Substitutions in a nanobody designed against a Maribacter methyltransferase

The target, a class I SAM-dependent methyltransferase from Maribacter or one domain of it, has this sequence: MFRFISFIKFYLTANNQHGIHSPFVYDYITKCLYQNKKLKLPISLKLVVKSITYFKYQSIFLVGDYKASEEVVEWHCPDISFIENNADVVLANISDLSNINLDFRNGSNDRMLLLDGIHKNKRNLESWKNLKSEHNVRVTIDMFYCGAVFFRKEQAKEHFKIRI

The starting binder is a 118-residue nanobody: QVQLQESGGGLVQAGGSLRLSCAASGYTVSSFSEGWYRQAPGKEREFVAAILRSGLLLYADSVKGRFTISRDNAKNTVYLQMNSLKPEDTAVYYCAAHNRRVSLAHYWGQGTQVTVSS

In silico complex, binder last:
Amino acid sequence: MFRFISFIKFYLTANNQHGIHSPFVYDYITKCLYQNKKLKLPISLKLVVKSITYFKYQSIFLVGDYKASEEVVEWHCPDISFIENNADVVLANISDLSNINLDFRNGSNDRMLLLDGIHKNKRNLESWKNLKSEHNVRVTIDMFYCGAVFFRKEQAKEHFKIRI
Amino acid sequence: QVQLQESGGGLVQAGGSLRLSCAASGYTVSSFSEGWYRQAPGKEREFVAAILRSGLLLYADSVKGRFTISRDNAKNTVYLQMNSLKPEDTAVYYCAAHNRRVSLAHYWGQGTQVTVSS
């Protein structure tokens, strides 16, 4: 029930690429998120594989249950390094957010945090809302099932809801 | 030296079947992940199917339910059984293999042509 109501609210306010004035976000949406790779994977794994290719990420931290997906990610991204500190991209369920040490001083400017389950329940959605207000969080993209988070220092703080 | 040789391609009518083989040498197929990609003229190479070291099977959306990947460890060969073929399956099919302890890149075969006529 909660997730269905949350979906209706999301759908009514979400955009496609039209009205996006950030070149960074527009390019990510059109050149990565909207590209169909024809992969039969859970949405979080599809998104992270596409994002590794688009941003040319060289390292990933697979948090919690996502450690079981290492082999799948390795197949699609064969030169990726699996590390826990200062990875270019972090993939986690949002319920595991407290287990992630985000070192904002030493990370890549283009680093991404991809969070699964952001609309699953009230607690997860509150965690997502709190994360959006964090000072170092610059760009967020809510795709309903997953949220992408960027820490790019040059960008104004912006939050998007994008249908994929 | 890791080498992959595809065979079993050819011309087939829509709705028909083919079985592709990928004979591996220089490694044991059970110790690598293997898969198939395809490339139609003027298009990027696209993923078709994989069988990972653990035995986990991956399929592209466009082929799930029609194609089956498998290994035969005794013959050191990977198979792609292709059923219910469509004209859009026409492509060169490439076998790929990967083990990050050996190489960060996939090893590739030379490809075999599959042509599906309407």
């Amino acid at each position: 029930m909660f997730r269905f109501i949350s979906f209706i609210k999301f759908y009514l306010t979400a955009n496609n690429q039209h009205g996006i004035h950030s070149p960074f976000v527009y390019d990510y949406i059109t050149k990565c998120l909207y590209q169909n790779k024809k992969l039969k994977l859970p949405i979080s794994l599809k998104l992270v594989v596409k994002s590794i290719t688009y941003f040319k990420y060289q390292s990933i931290f697979l948090v919690g249950d996502y450690k079981a997906s290492e082999e799948v990610v390795e197949w699609h991204c064969p030169d990726i390094s699996f590390i826990e500190n200062n990875a270019d991209v972090v993939l986690a369920n949002i319920s595991d957010l407290s287990n992630i040490n985000l070192d904002f001083r030493n990370g890549s400017n283009d680093r991404m945090l991809l969070l699964d389950g952001i609309h699953k329940n009230k607690r997860n959605l509150e965690s997502w809302k709190n994360l959006k207000s964090e000072h170092n969080v610059r760009v967020t993209i809510d795709m309903f099932y997953c949220g992408a988070v960027f820490f790019r220092k040059e960008q104004a703080k912006e939050h998007f809801k994008i249908r994929i | 030296q890791v080498q992959l040789q595809e065979s079993g391609g050819g011309l087939v009518q829509a709705g028909g079947s083919l079985r592709l083989s990928c004979a591996a040498s220089g490694y044991t197929v059970s110790s690598f992940s293997e898969g198939w990609y395809r490339q139609a003229p003027g298009k990027e190479r696209e993923f078709v199917a994989a069988i990972l070291r653990s035995g986990l099977l991956l399929y592209a959306d466009s082929v799930k339910g029609r194609f089956t990947i498998s290994r035969d460890n005794a013959k050191n060969t990977v198979y792609l059984q292709m059923n219910s073929l469509k004209p859009e399956d026409t492509a060169v099919y490439y076998c790929a293999a990967h083990n990050r302890r050996v190489s960060l890149a996939h090893y590739w075969g030379q490809g075999t042509q599959v042509t599906v006529s309407s």

The site on the target includes helical residues Glu71, Val72, Glu74, Trp75 and His76, a loop from Lys38 to Leu41, a loop from Pro78 to Ile80, and strand residues Ser81 and Phe82. The nanobody meets it with its framework and its three variable loops, CDR1 to CDR3. Numbering is sequential along each chain and follows no antibody scheme. All structures and binding effects here are computed, not measured.

The first round changes binder leucine 104 to arginine, a predicted improvement on the starting design. In CDR3, the leucine simply rests against target Asp79. Arginine keeps that contact and adds a salt bridge to Asp79, hydrogen bonds to its backbone, and a hydrogen bond to target Ser81. A long, positive side chain plausibly suits this acidic loop better than a hydrocarbon does. Elsewhere, binder Ala96 comes against target Trp75, and binder Arg100 trades a hydrogen bond with target Ile80 for one with Glu74. Arg104 is carried forward.

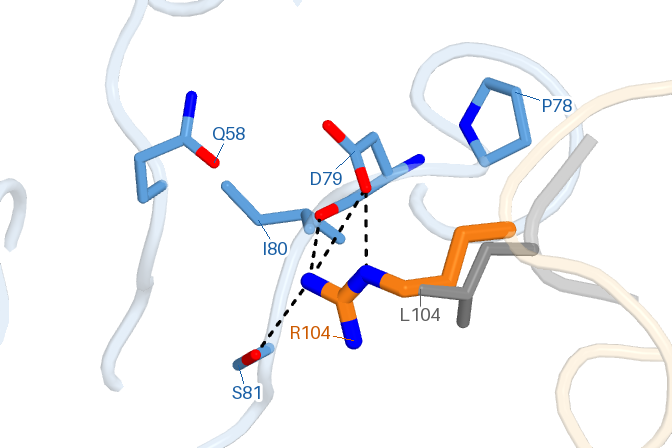
Binder leucine 104 (gray, old) to arginine (orange, new), with target residues in blue, including Pro78, Asp79, Ile80 and Ser81. These views use one predicted model apiece and draw its polar contacts as dashes; the text follows the consensus of the predictions, so the two can differ.

In terms of predicted binding, histidine 98 to tryptophan is a large step backward from the best design so far. This CDR3 histidine lies against target Glu74, Trp75 and Pro78. With tryptophan, the nanobody cannot be placed reliably, so there are no new contacts to read. The fused rings may be too broad for the space. Histidine stays.

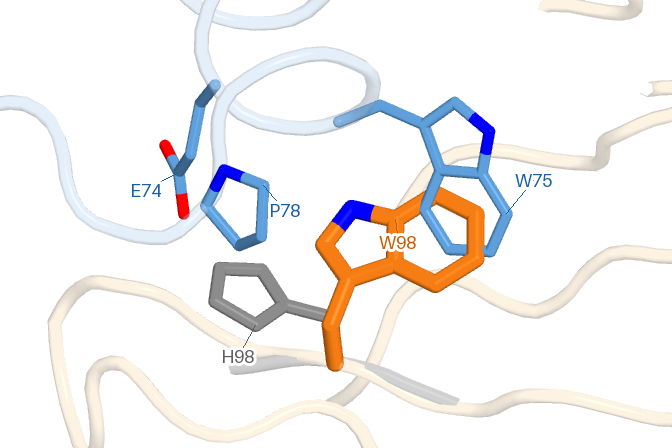
Binder histidine 98 to tryptophan, laid onto the earlier design's pose, with target Glu74, Trp75 and Pro78.

For leucine 52 to methionine, the computed binding verdict is unfavorable. From CDR2, leucine touches target Glu71, Val72 and Trp75, whereas methionine keeps Glu71 and Trp75 but loses Val72. Both are hydrophobic, which suggests that leucine's branched shape matters, and it is retained.

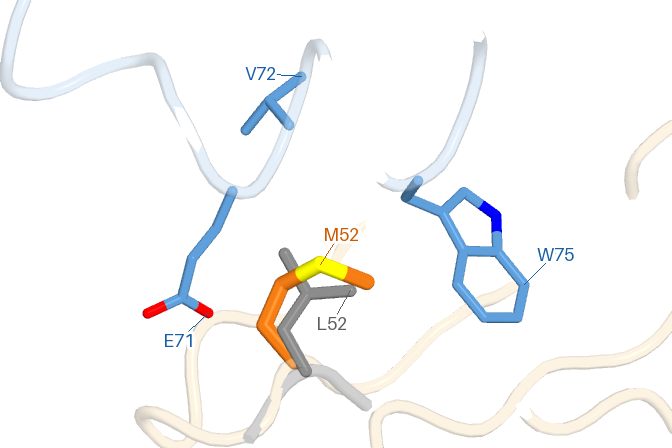
Binder leucine 52 to methionine, with target Glu71, Val72 and Trp75.

Against the best design so far, the glycine 35 to glutamate variant loses heavily on predicted affinity. This CDR1 glycine only grazes target Trp75, and the variant has no dependable bound structure. A side chain here probably intrudes on the room the tryptophan ring needs, and a charge would be costly to bury. Glycine stays.

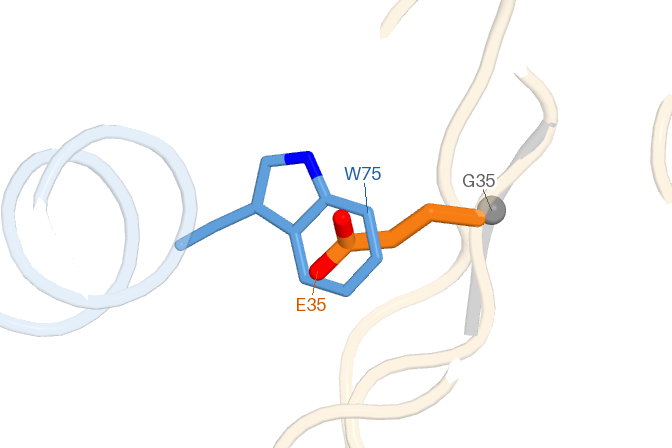
Binder glycine 35 to glutamate, laid onto the earlier design's pose, with target Trp75.

The modeled complex suggests that histidine 98 to valine loosens binding. Valine still touches target Trp75 but gives up Glu74 and Pro78, and binder Ala96 also loses contact with Trp75. It seems too short to span the surface that the histidine ring covers, and it is not kept.

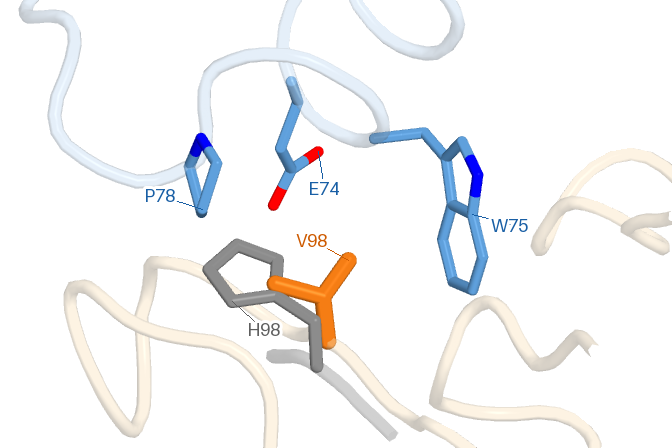
Binder histidine 98 to valine, with target Glu74, Trp75 and Pro78.

Next comes alanine 105 to aspartate, a predicted regression from the best design so far. Either side chain at this CDR3 position only brushes target Pro78, although the variant loses the contact between binder Ala96 and target Trp75. The contacts say little about the cause; negative charge near the target's Asp79 is one possibility. Alanine remains.

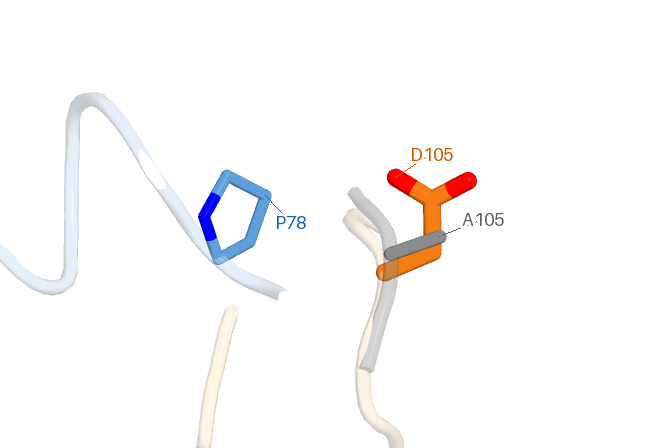
Binder alanine 105 to aspartate, with target Pro78.

As far as computed binding goes, leucine 58 to valine is a large step backward. This CDR2 leucine sits against target Val72. Valine loses that contact and only skims target Lys40, Leu41 and His76. Binder Tyr59 gains a backbone hydrogen bond with target Lys40, while binder Arg53 loses one with Glu71. The shorter side chain apparently cannot reach Val72, and the loop may shift as a result. Leucine is kept.

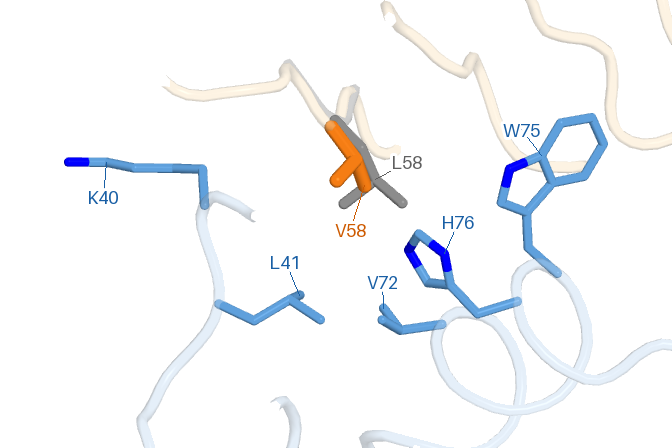
Binder leucine 58 to valine, with target Lys40, Leu41, Val72, Trp75 and His76.

Looking at leucine 58 to glutamine, the predicted verdict is unfavorable, though less so than for valine. Glutamine reaches target Val72 just as leucine does, so the contacts alone do not explain the loss. Presumably a polar amide is a poorer partner for a hydrophobic side chain. Both length and chemistry appear to count, and leucine stays.

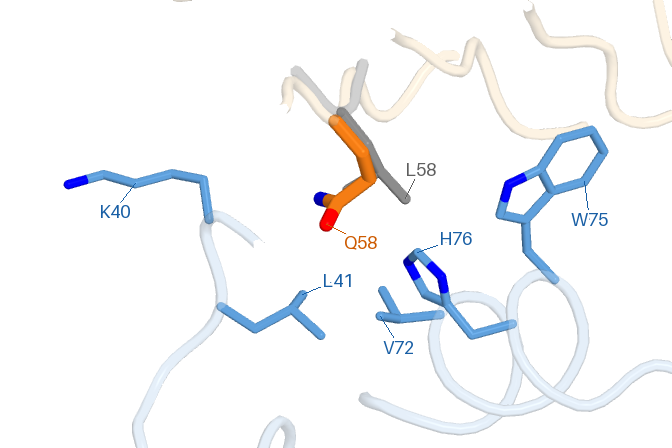
Binder leucine 58 to glutamine, with target Lys40, Leu41, Val72, Trp75 and His76.

The leucine 52 to tyrosine variant loses by a wide margin on predicted affinity. Where leucine nestles among target Glu71, Val72 and Trp75, tyrosine leaves the binding arrangement uncertain. Its rigid ring is probably too bulky. Together with methionine, this points to a close fit for leucine, which remains.

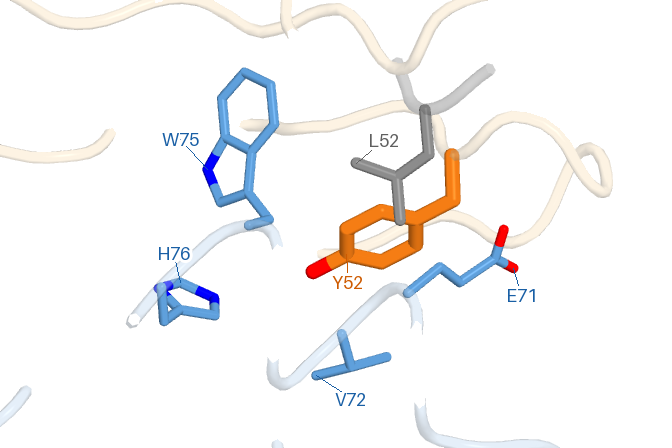
Binder leucine 52 to tyrosine, with target Glu71, Val72, Trp75 and His76.

Modeling suggests that glycine 35 to asparagine greatly loosens binding. Glycine's faint contact with target Trp75 again gives way to a complex that cannot be trusted. Asparagine is neutral and shorter than glutamate, so charge is unlikely to be the whole problem at this position. Glycine is retained.

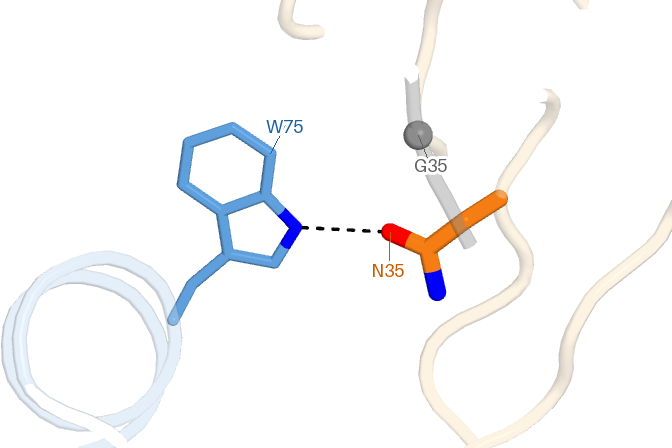
Binder glycine 35 to asparagine, with target Trp75.

The next round changes histidine 98 to tyrosine, a predicted improvement on the best design so far. Tyrosine keeps histidine's contacts with target Glu74, Trp75 and Pro78 and adds a hydrogen bond to the Pro78 backbone. Binder Arg100 regains its hydrogen bond to the target Ile80 backbone but loses its packing and backbone hydrogen bond with Glu74, and binder Arg53 loses its salt bridge to Glu74. A single ring with a polar tip seems to offer the reach that valine lacks without the breadth of tryptophan. Tyr98 is carried forward alongside Arg104.

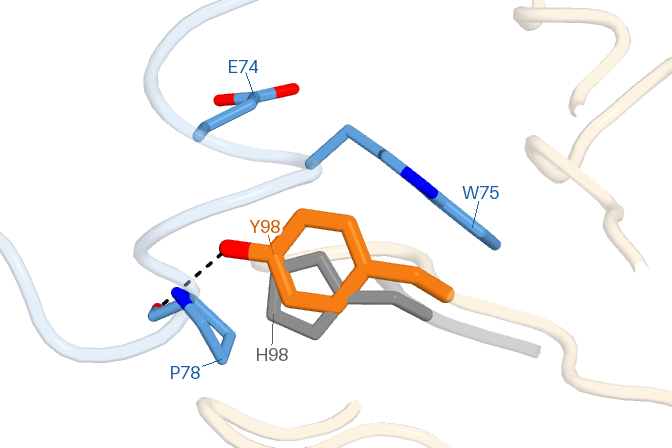
Binder histidine 98 to tyrosine, with target Glu74, Trp75 and Pro78.

In terms of modeled binding, glycine 35 to serine is a large step backward from this updated design. Serine adds very little bulk beside target Trp75, yet no credible complex emerges. Either there is almost no spare room, or the backbone needs glycine's flexibility. Glycine stays.

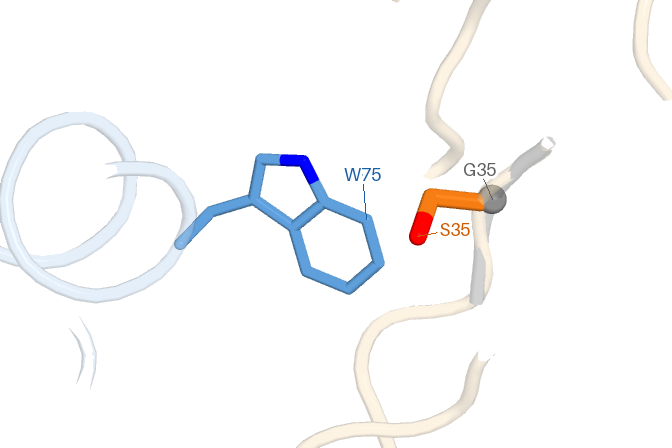
Binder glycine 35 to serine, laid onto the earlier design's pose, with target Trp75.

For threonine 28 to serine, the computed binding verdict is about neutral. Neither residue at this CDR1 position makes lasting contact with the target, so removing a methyl group would be expected to matter little. The best design so far keeps threonine.

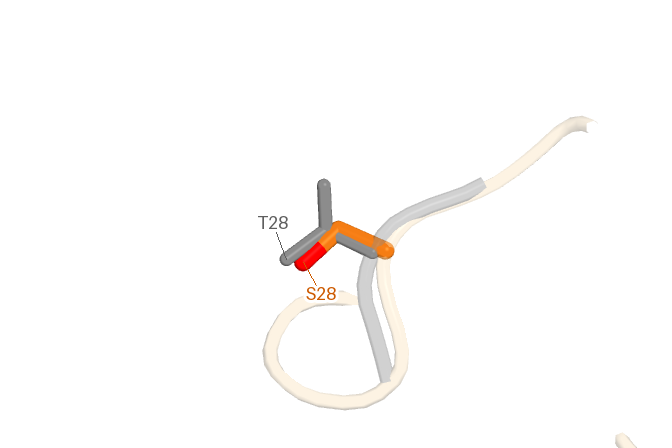
Binder threonine 28 to serine, with no target residue close enough to be drawn.

Against the best design so far, the serine 33 to glutamate variant loses badly on predicted affinity. The small CDR1 serine lies against target Trp75, while the glutamate variant cannot be positioned with any certainty. A longer, negative side chain may both crowd the ring and repel target Glu71 and Glu74. Serine remains.

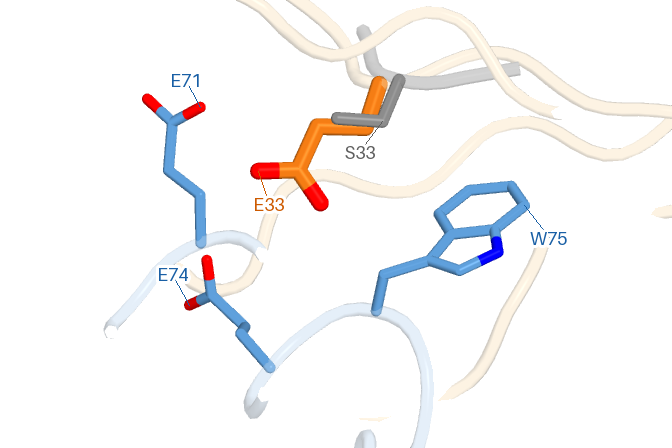
Binder serine 33 to glutamate, with target Glu71, Glu74 and Trp75.

The calculation suggests that glycine 35 to threonine sharply loosens binding. Threonine puts a branched side chain where glycine just meets target Trp75, and the bound structure is again unresolved. This fits the reading that the position has no room for a side chain, though every replacement tried is also polar. Glycine is kept.

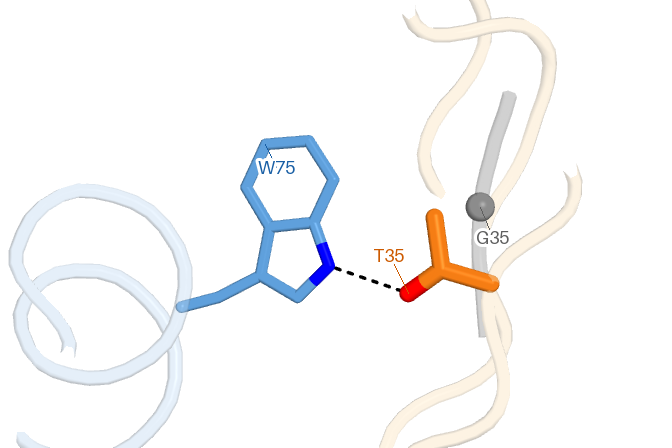
Binder glycine 35 to threonine, with target Trp75.

Then comes arginine 100 to tyrosine, a large predicted regression from the best design so far. This CDR3 arginine forms a salt bridge with target Glu74, hydrogen bonds to the Ile80 backbone and leans on Phe82. The tyrosine variant yields no convincing complex. A ring might pack against Phe82, but it lacks the charge and flexible reach that probably let arginine serve all these partners. Arginine stays.

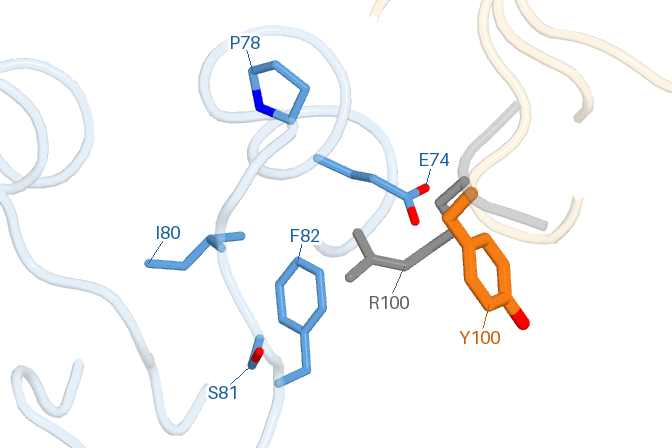
Binder arginine 100 to tyrosine, with target Glu74, Pro78, Ile80, Ser81 and Phe82.

The best design overall carries leucine 104 to arginine and histidine 98 to tyrosine. It is predicted to bind better than the starting design, with moderate confidence in the modeled interface. Its sequence is: QVQLQESGGGLVQAGGSLRLSCAASGYTVSSFSEGWYRQAPGKEREFVAAILRSGLLLYADSVKGRFTISRDNAKNTVYLQMNSLKPEDTAVYYCAAYNRRVSRAHYWGQGTQVTVSS

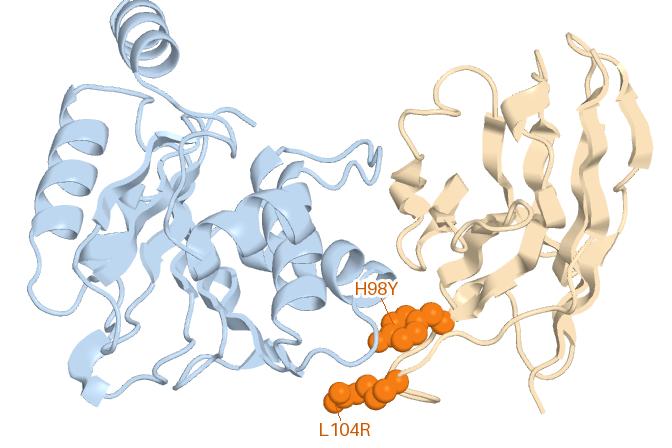
The whole final complex, with the target in pale blue, the binder in pale orange and the side chains that differ from the start as orange spheres.

The predictions favor a binder that closely surrounds target Trp75. Binder Ser33, Tyr37, Phe47, Ala50, Leu52, Tyr98 and His106 all touch this residue, and Gly35 appears to leave room for it. Leucines at binder positions 52 and 58 are preferred against target Val72. Binder Arg53 and Ser54 hydrogen bond to target Glu71, and binder Tyr59 and Asp61 pair with the backbone of target Lys40 and Lys38, although no substitution tests these residues.

In CDR3, the models favor tyrosine at position 98, where it reaches the backbone of target Pro78, and arginines at 100 and 104, where they pair with target Glu74 and Asp79. They disfavor every replacement tried for binder Gly35, acidic residues at 33 and 105, methionine or tyrosine at 52, a shorter or polar residue at 58, valine or tryptophan at 98, and tyrosine at 100. This target appears to want a snug fit around its tryptophan, with positive charges set against the acidic residues nearby.